Reshaping a minibinder against V-type ATPase subunit E

The target was subunit E of the V-type proton ATPase from Synergistales, a protein that forms part of the enzyme's peripheral stalk.

Target sequence: MSLAEIKKKIETEARTEADAILAEARAEADRIKKEAEKEIKSIEGTYGERFSSEQPEILRRRKIVASLDVNRIELGIKQQAISESFKGAVNQLAGLSKDKYLSLAEKLLLKSVESGDEAVLVSPEEKHITAEWLSGFNEKHGKKLTLGEKRIKASGGFVLKSGNIETNCTWEMLVRWIRDDLEAEVAKRLFSA

The binder began as an 85-residue design with two helices.

Starting sequence: EDEDEDDEERRRRNRERWRALMGDFWHLILEIVIEQLIKFPRKNIRKLLDDDDEDDEEEKVILEIFKRMLARAQEFLKELKKAKQ

Computed backbone of the complex, before any changes:
Amino acid sequence: MSLAEIKKKIETEARTEADAILAEARAEADRIKKEAEKEIKSIEGTYGERFSSEQPEILRRRKIVASLDVNRIELGIKQQAISESFKGAVNQLAGLSKDKYLSLAEKLLLKSVESGDEAVLVSPEEKHITAEWLSGFNEKHGKKLTLGEKRIKASGGFVLKSGNIETNCTWEMLVRWIRDDLEAEVAKRLFSA
Amino acid sequence: EDEDEDDEERRRRNRERWRALMGDFWHLILEIVIEQLIKFPRKNIRKLLDDDDEDDEEEKVILEIFKRMLARAQEFLKELKKAKQ
């Protein structure tokens, strides 16, 4: 088997796996939908018999109230889904593997450092950004950062302090920045029409 | 009072740095957010289907909202992964 044939096989297998994951998710959603539709159809049959005997005004009032409740319920679900997903994103960032966590921290430090001798403030629970790692970062990038004694409340990331100026690079702040930028796009994609 | 201009210029430069970093970082965060947006309706659909209350019209509406959310979140994730190639 040639190198070209091996490479093509790997690419094909990756595409097949991605397609399979999507197909499984879609099949699960379809099964859930069909099961719910079957139950709804049975309920509608029974409820339809009751409604045919009820007064038309009672039915009209229930439809109006239900329509108003649907809008309120959908807004609440939309708000909760967005809030829960961004909160979950912070938690997932906090649980990154050591290598991924520190790769992200390195990129953030390189983008946020100005003077080169800032204090890096971390959470008491910080496991990855250590004085030893920071010393290696300093040597690699020609910086003189110090690990500050003051602790911050965060799930991960850091705060850079230079004099009276603090730059917040915590996972909470990064997700908040993206949420402010992306919330309308996410909402448009998920809840329009 | 005019002495704060250096601090405001520094903050403006920091915001521009953050915008550049967001371009490198947004794909990771967005993918994580969409994965959470898939988990949320999936969990709630399971809860509603396990409920034995056959007469609750509000639950039927809520189920449809979650089904639509799930389908759209899965489609969004697919689009995001295609753009990554």
């Amino acid at each position: 088997m040639s190198l070209a044939e091996i490479k093509k096989k790997i690419e094909t297998e990756a595409r097949t796996e991605a397609d399979a994951i999507l197909a499984e998710a879609r099949a699960e959603a379809d099964r859930i939908k069909k099961e719910a539709e079957k139950e709804i159809k049975s309920i509608e049959g029974t409820y339809g018999e009751r409604f045919s005997s009820e007064q038309p005004e009672i039915l009209r009032r229930r439809k109006i109230v239900a329509s108003l409740d649907v809008n309120r319920i959908e807004l609440g679900i939309k708000q909760q889904a967005i809030s829960e997903s961004f909160k979950g994103a912070v938690n997932q960032l906090a649980g990154l593997s050591k290598d991924k966590y520190l790769s992200l921290a390195e990129k953030l430090l390189l983008k946020s450092v100005e003077s080169g001798d800032e204090a890096v403030l971390v959470s008491p629970e910080e496991k990855h950004i250590t004085a030893e790692w920071l010393s290696g970062f300093n040597e690699k990038h020609g910086k003189k950062l110090t690990l500050g004694e003051k602790r911050i409340k965060a799930s991960g990331g850091f705060v850079l302090k230079s004099g009276n100026i603090e730059t917040n690079c915590t996972w909470e702040m990064l997700v908040r920045w993206i949420r402010d930028d992306l919330e309308a796009e996410v909402a448009k994609r998920l809840f329009s029409a | 009072e005019d002495e704060d201009e250096d601090d405001e210029e520094r903050r403006r430069r920091n915001r521009e740095r953050w915008r550049a970093l967001m371009g490198d970082f947004w794909h990771l965060i967005l993918e994580i957010v969409i994965e959470q947006l898939i988990k949320f309706p999936r969990k709630n659909i399971r809860k509603l289907l396990d409920d034995d209350d056959e007469d609750d019209e509000e639950e039927k509406v809520i189920l449809e909202i979650f089904k639509r959310m799930l389908a759209r979140a899965q489609e969004f994730l697919k689009e995001l992964k295609k753009a990554k190639q």

The site was mostly helical, running along the target from V70 to L93 and taking in the stretches around L104 and from L174 to F191. Every structure and binding outcome here came from prediction, and none from measurement. Each mutant was compared with the parent, the best design so far. Changes always refer to binder residues.

The first mutant was R46->E/E57->A/I65->V/R68->Y. R46 and E57 only grazed the target, but in the second helix I65 packed on target E74 and I77, and R68 formed a salt bridge with target E74. The set was predicted to be harmful. V65 kept only target I77, while Y68 lay against target I21, L22 and L190 in a shifted pose. Giving up both links to target E74 may have cost more than the ring gained.

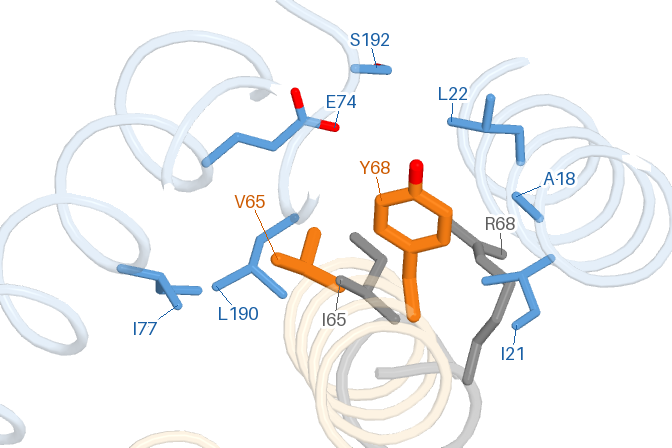
R68->Y and I65->V near target L22, E74 and I77, with old side chains in gray, new ones in orange and target residues in blue. Only one of the repeated predictions is pictured each time, with dashes for its possible hydrogen bonds; a bond that most other predictions lack is treated as absent in the text.

In F40->Q/R42->S, both in the first helix, F40 had rested on target Q80, A81 and E84, and R42 had no steady partner. This pair was predicted to be very damaging. Q40 reached only target E84, S42 touched nothing consistently, and binder I62 lost target I77. The likely cause was the missing ring, which could cover both a small alanine and the carbon stems of polar side chains.

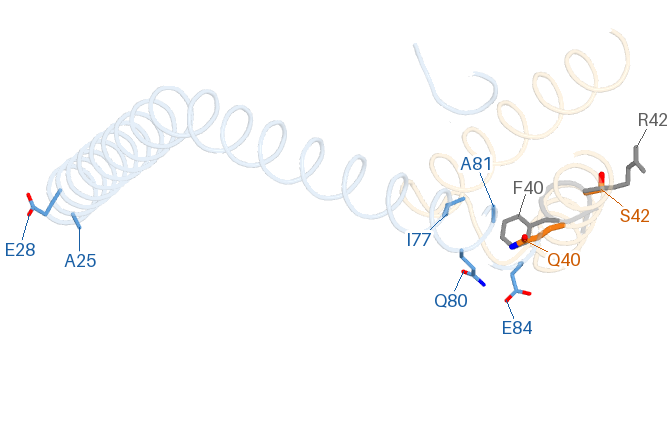
F40->Q and R42->S beside target Q80, A81 and E84.

R17->M/K67->N replaced an arginine with no steady contact and a lysine that brushed target I32, K33 and A36. The prediction was that this would be very harmful. M17 packed on target S112 and N67 had no partner. The pose moved, pulling binder I62 and F66 off target I77 and binder M69 off target A81, although binder I45 picked up target I77. The contacts did not explain why these peripheral changes moved it.

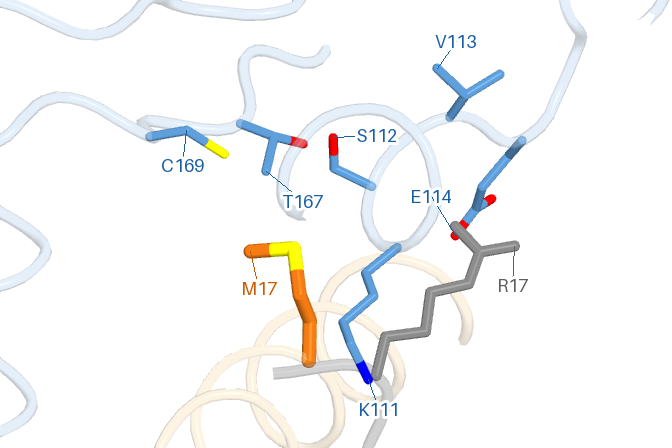
R17->M near target K111, S112 and E114.

Next came I45->L/L49->M/A73->V/K78->E. I45 and L49 both packed on target I32, while A73 and K78 lightly touched target L190 and L22, respectively. Together the changes were predicted to be damaging. V73 settled against target L190, but the other new residues had no steady contact. Losing the hold on target I32 may have contributed.

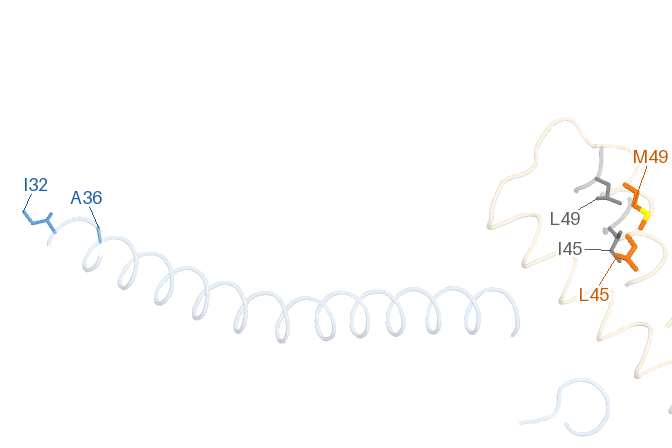
L49->M and I45->L near target I32 and A36.

I32->Q/K60->I/R72->Q/Q74->W involved both helices. I32 packed on target A89 and Q92, K60 on target I43, and Q74 on target A25. R72 lay on target L190 and hydrogen-bonded to the backbone of target L190 and S192. The mutant was predicted to be severely damaging, and it could not be placed on the target with confidence. A polar group at position 32 and a shorter reach at 72 were plausible causes, but neither was tested alone.

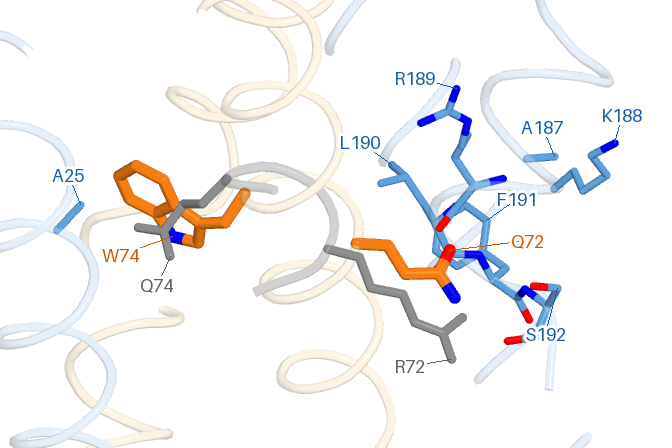
R72->Q and Q74->W, laid onto the parent's pose, near target A25, L190 and S192.

In A20->M/L21->V/R42->F/A73->S, L21 had packed on target K111, A73 had skimmed target L190, and the others had no regular partner. Modelling marked the combination as harmful. V21 and S73 kept those contacts, while M20 and F42 found none. The binder shifted, gaining some contacts elsewhere but lifting its F66 off target I77, which may have been the more important event.

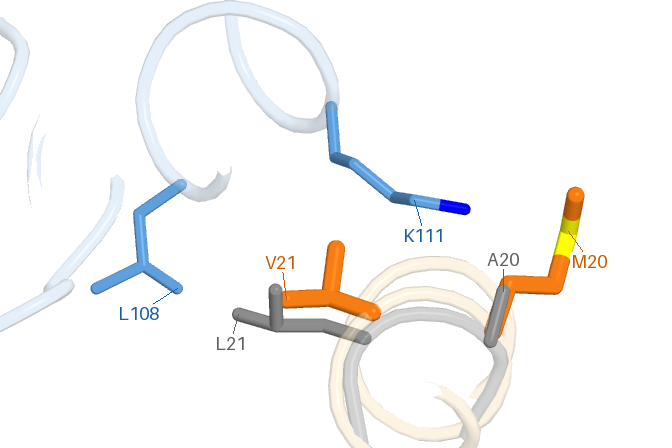
L21->V and A20->M near target L108 and K111.

R15->H/R17->K/R42->K/L49->I started from a glancing contact between R15 and target W177, uninvolved arginines at 17 and 42, and L49 against target I32. These changes were predicted to be tolerated. H15 packed on target D181 and hydrogen-bonded to its backbone, and the lysines stayed free. I49 let go of target I32, suggesting that this contact was dispensable or offset by gains elsewhere.

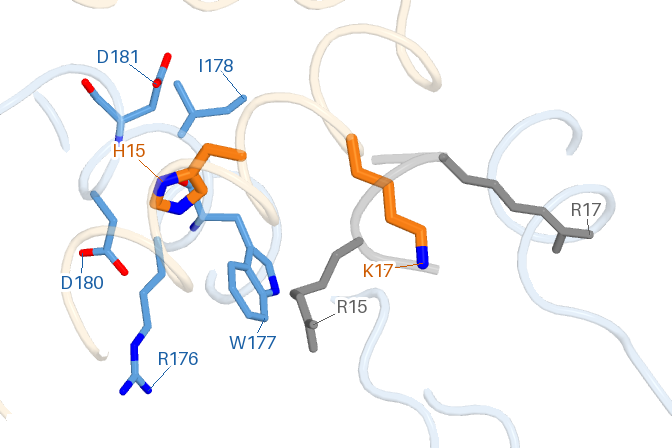
R15->H and R17->K near target W177 and D181.

M22->G/F25->M/L37->M/R72->K altered residues that all touched the target: M22 on target W177, F25 on target L104, L37 on target A81, S85 and L190, and R72 at target L190 and S192. The predicted effect was neutral. G22 lost its contact, but M25 spread across target L104, K107 and L108, and M37 met target S85, V186 and L190. K72 kept its packing and the bond to target S192. The flexible methionines may have made up for the lost side chain.

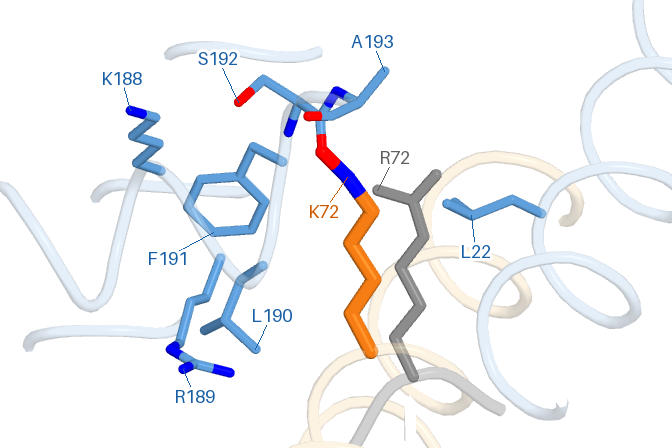
R72->K near target L190 and S192.

With R10->A/L21->Y/R46->M/E54->A, the only firm contact at stake was L21 on target K111, as R46 merely brushed target E28. The mutant was predicted to be harmless. Y21 still lay on target K111, and the rest made no steady contact. A ring, like leucine, can rest along a lysine's carbon chain, which probably explained the tolerance.

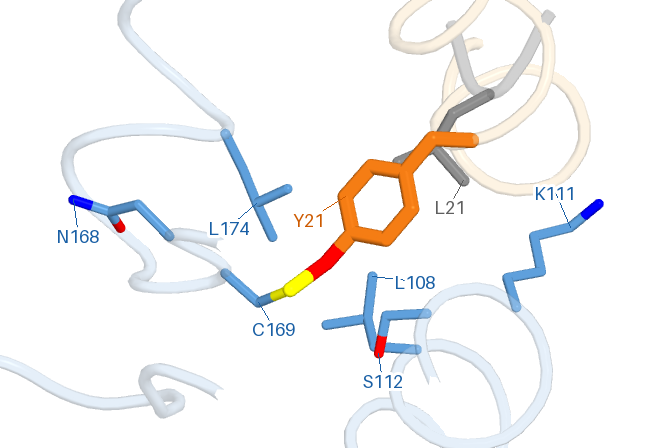
L21->Y near target L108, K111 and C169.

A20->G/F25->M/F40->S/E57->P replaced F25 on target L104 and F40 on target Q80, A81 and E84. A20 had no steady contact, and E57 grazed target Y47. This set was predicted to be damaging. M25 reached target L104 and L108, while S40 traded the ring's packing for a hydrogen bond to target E84. Binder L30 also left target L182. The result again pointed to F40, although glycine and proline could also have destabilized the helices.

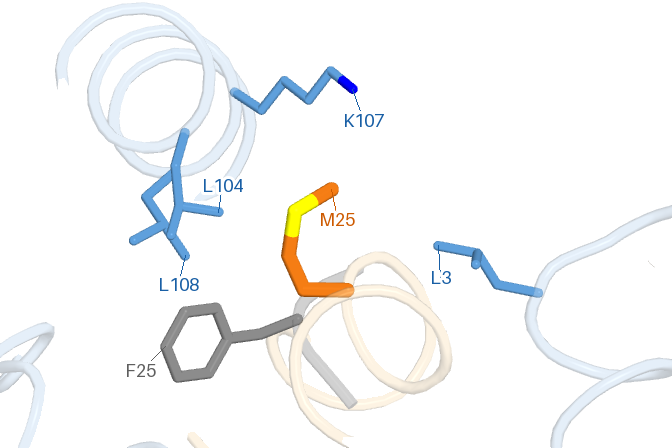
F25->M near target L104, K107 and L108.

In Q36->S/A73->S, Q36 had packed on target S85 and G88 and hydrogen-bonded to target Q92, and A73 had just reached target L190. The pair was predicted to be harmful. S36 kept the packing but bonded to the backbone of target S85 instead, and binder L37 lost target A81. Serine was probably too short to reach target Q92, though S73 may have shared the blame.

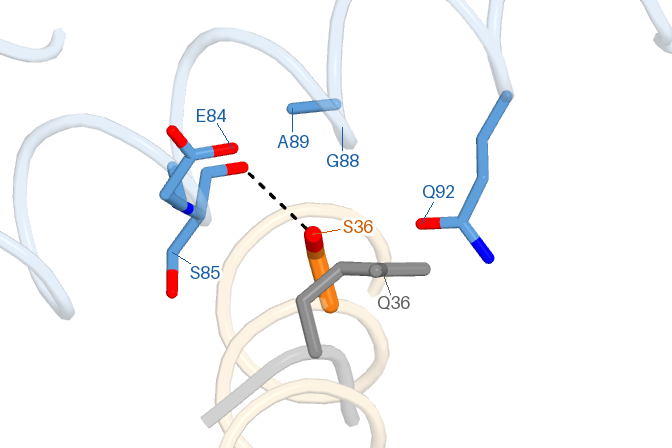
Q36->S near target S85, G88 and Q92.

L37->F/E58->R changed the leucine against target A81, S85 and L190 and the glutamate against target I73. Both together were predicted to be tolerated. F37 added target F191, and R58 kept target I73 while forming a salt bridge with target D69. Binder M69 moved from target A81 to I77, so the larger ring may have rearranged the packing without improving it.

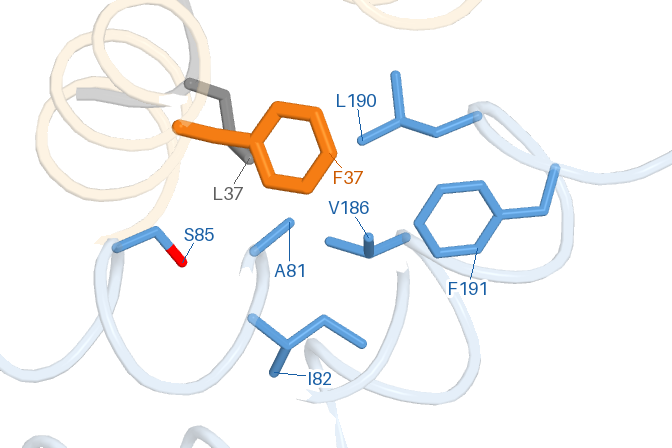
L37->F near target A81, S85, L190 and F191.

In I32->F/F76->E, I32 had sat on target A89 and Q92, and F76 on target V186 and R189. The pair was predicted to be advantageous and became the new parent. F32 extended to target L93 and L96, and E76 packed on target R189 and L190, taking over the salt bridge to target R189 from binder E79. Binder W26, I29 and V33 gained contacts on the same target helix, while binder R72 moved its backbone bonding to target R189. A ring plausibly suited the leucine patch and an acid the arginine, but their contributions could not be separated.

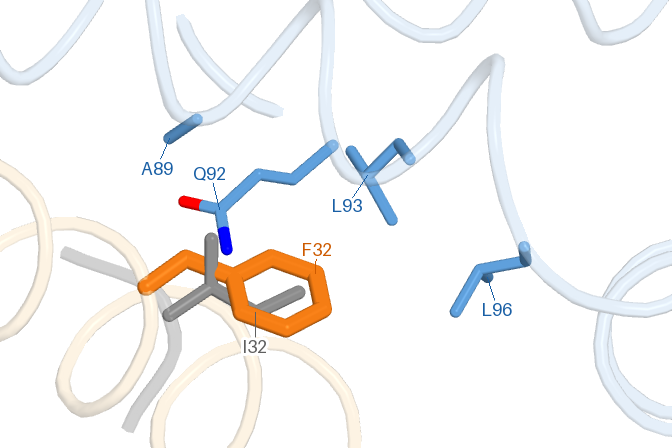
I32->F near target A89, Q92, L93 and L96.

W18->R/Q36->E/I65->T/R72->K was built on that parent, where W18 packed on target W177, Q36 bonded to target Q92, I65 lay on target E74 and I77, and R72 held target L190 and the backbone of target R189. The set was predicted to be harmful. The new residues largely kept the same partners, but K72 lost the backbone bond, and binder I62 left target I73. More polar side chains at 18 and 65 may have packed less well.

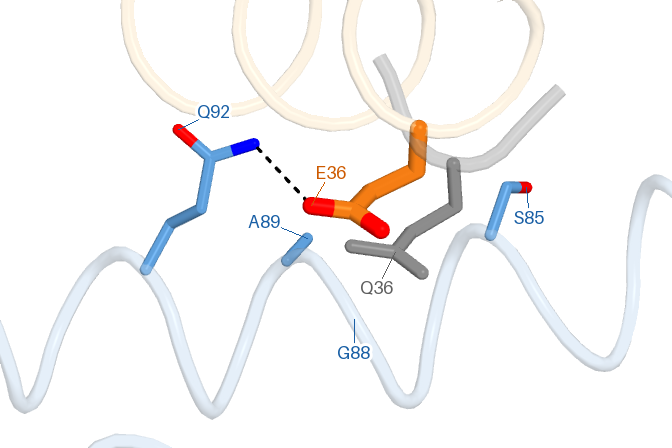
Q36->E near target S85, G88 and Q92.

In D24->I/F25->M/Q36->E/K82->A, D24 had only grazed target K107, and F25 had packed on target L104, L108 and L174. Q36 met target S85, G88 and Q92, and K82 was free. These changes were predicted to be helpful and were carried forward. I24 packed on target K107, L108 and K111, M25 added target L93 and W171, E36 kept the glutamine's contacts, and A82 stayed free. Since M25 and E36 had appeared in mutants with no gain, I24 was an appealing explanation, offering a nonpolar surface to a leucine and the lysine stems, but it was never isolated.

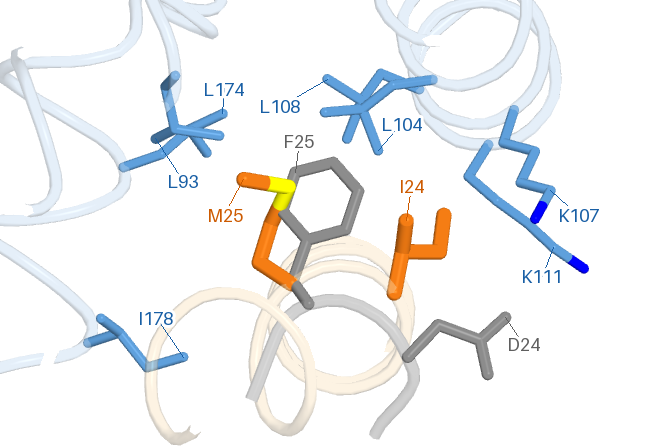
F25->M and D24->I near target L93, L104, L108 and K111.

That mutant was the best overall, carrying D24->I/F25->M/I32->F/Q36->E/F76->E/K82->A. It was predicted to bind far better than the start, with a confidently modelled interface in which even the unchanged binder R17 now formed a salt bridge with target E114.

Final sequence: EDEDEDDEERRRRNRERWRALMGIMWHLILEFVIEELIKFPRKNIRKLLDDDDEDDEEEKVILEIFKRMLARAQEELKELKAAKQ

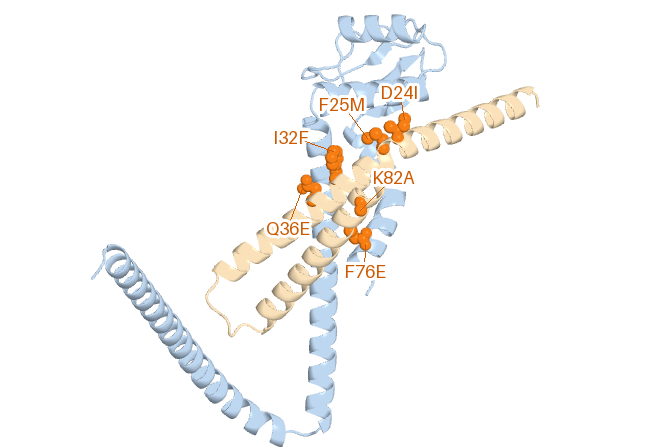
The final complex, with the target in pale blue, the binder in pale orange and side chains that differ from the start as orange spheres.

For this target, the predictions favored a broad nonpolar face on the binder's first helix: isoleucine at 24 and methionine at 25 around target L108, an aromatic ring at 32 against target L93 and L96, and phenylalanine at 40 over target A81. Position 36 suited glutamine or glutamate, long enough to reach target Q92, while 21 and 37 accepted larger hydrophobic residues. On the second helix, they favored keeping I62, I65 and F66 against target I77, with R68 facing target E74, R72 near the target's C-terminal backbone, and E76 facing target R189. They disfavored mutants with polar residues at 32 or 40, serine at 36, a smaller residue at 65, or a pose that loosened the packing on target I77. Because every change was tested alongside others, each of these preferences remained an inference.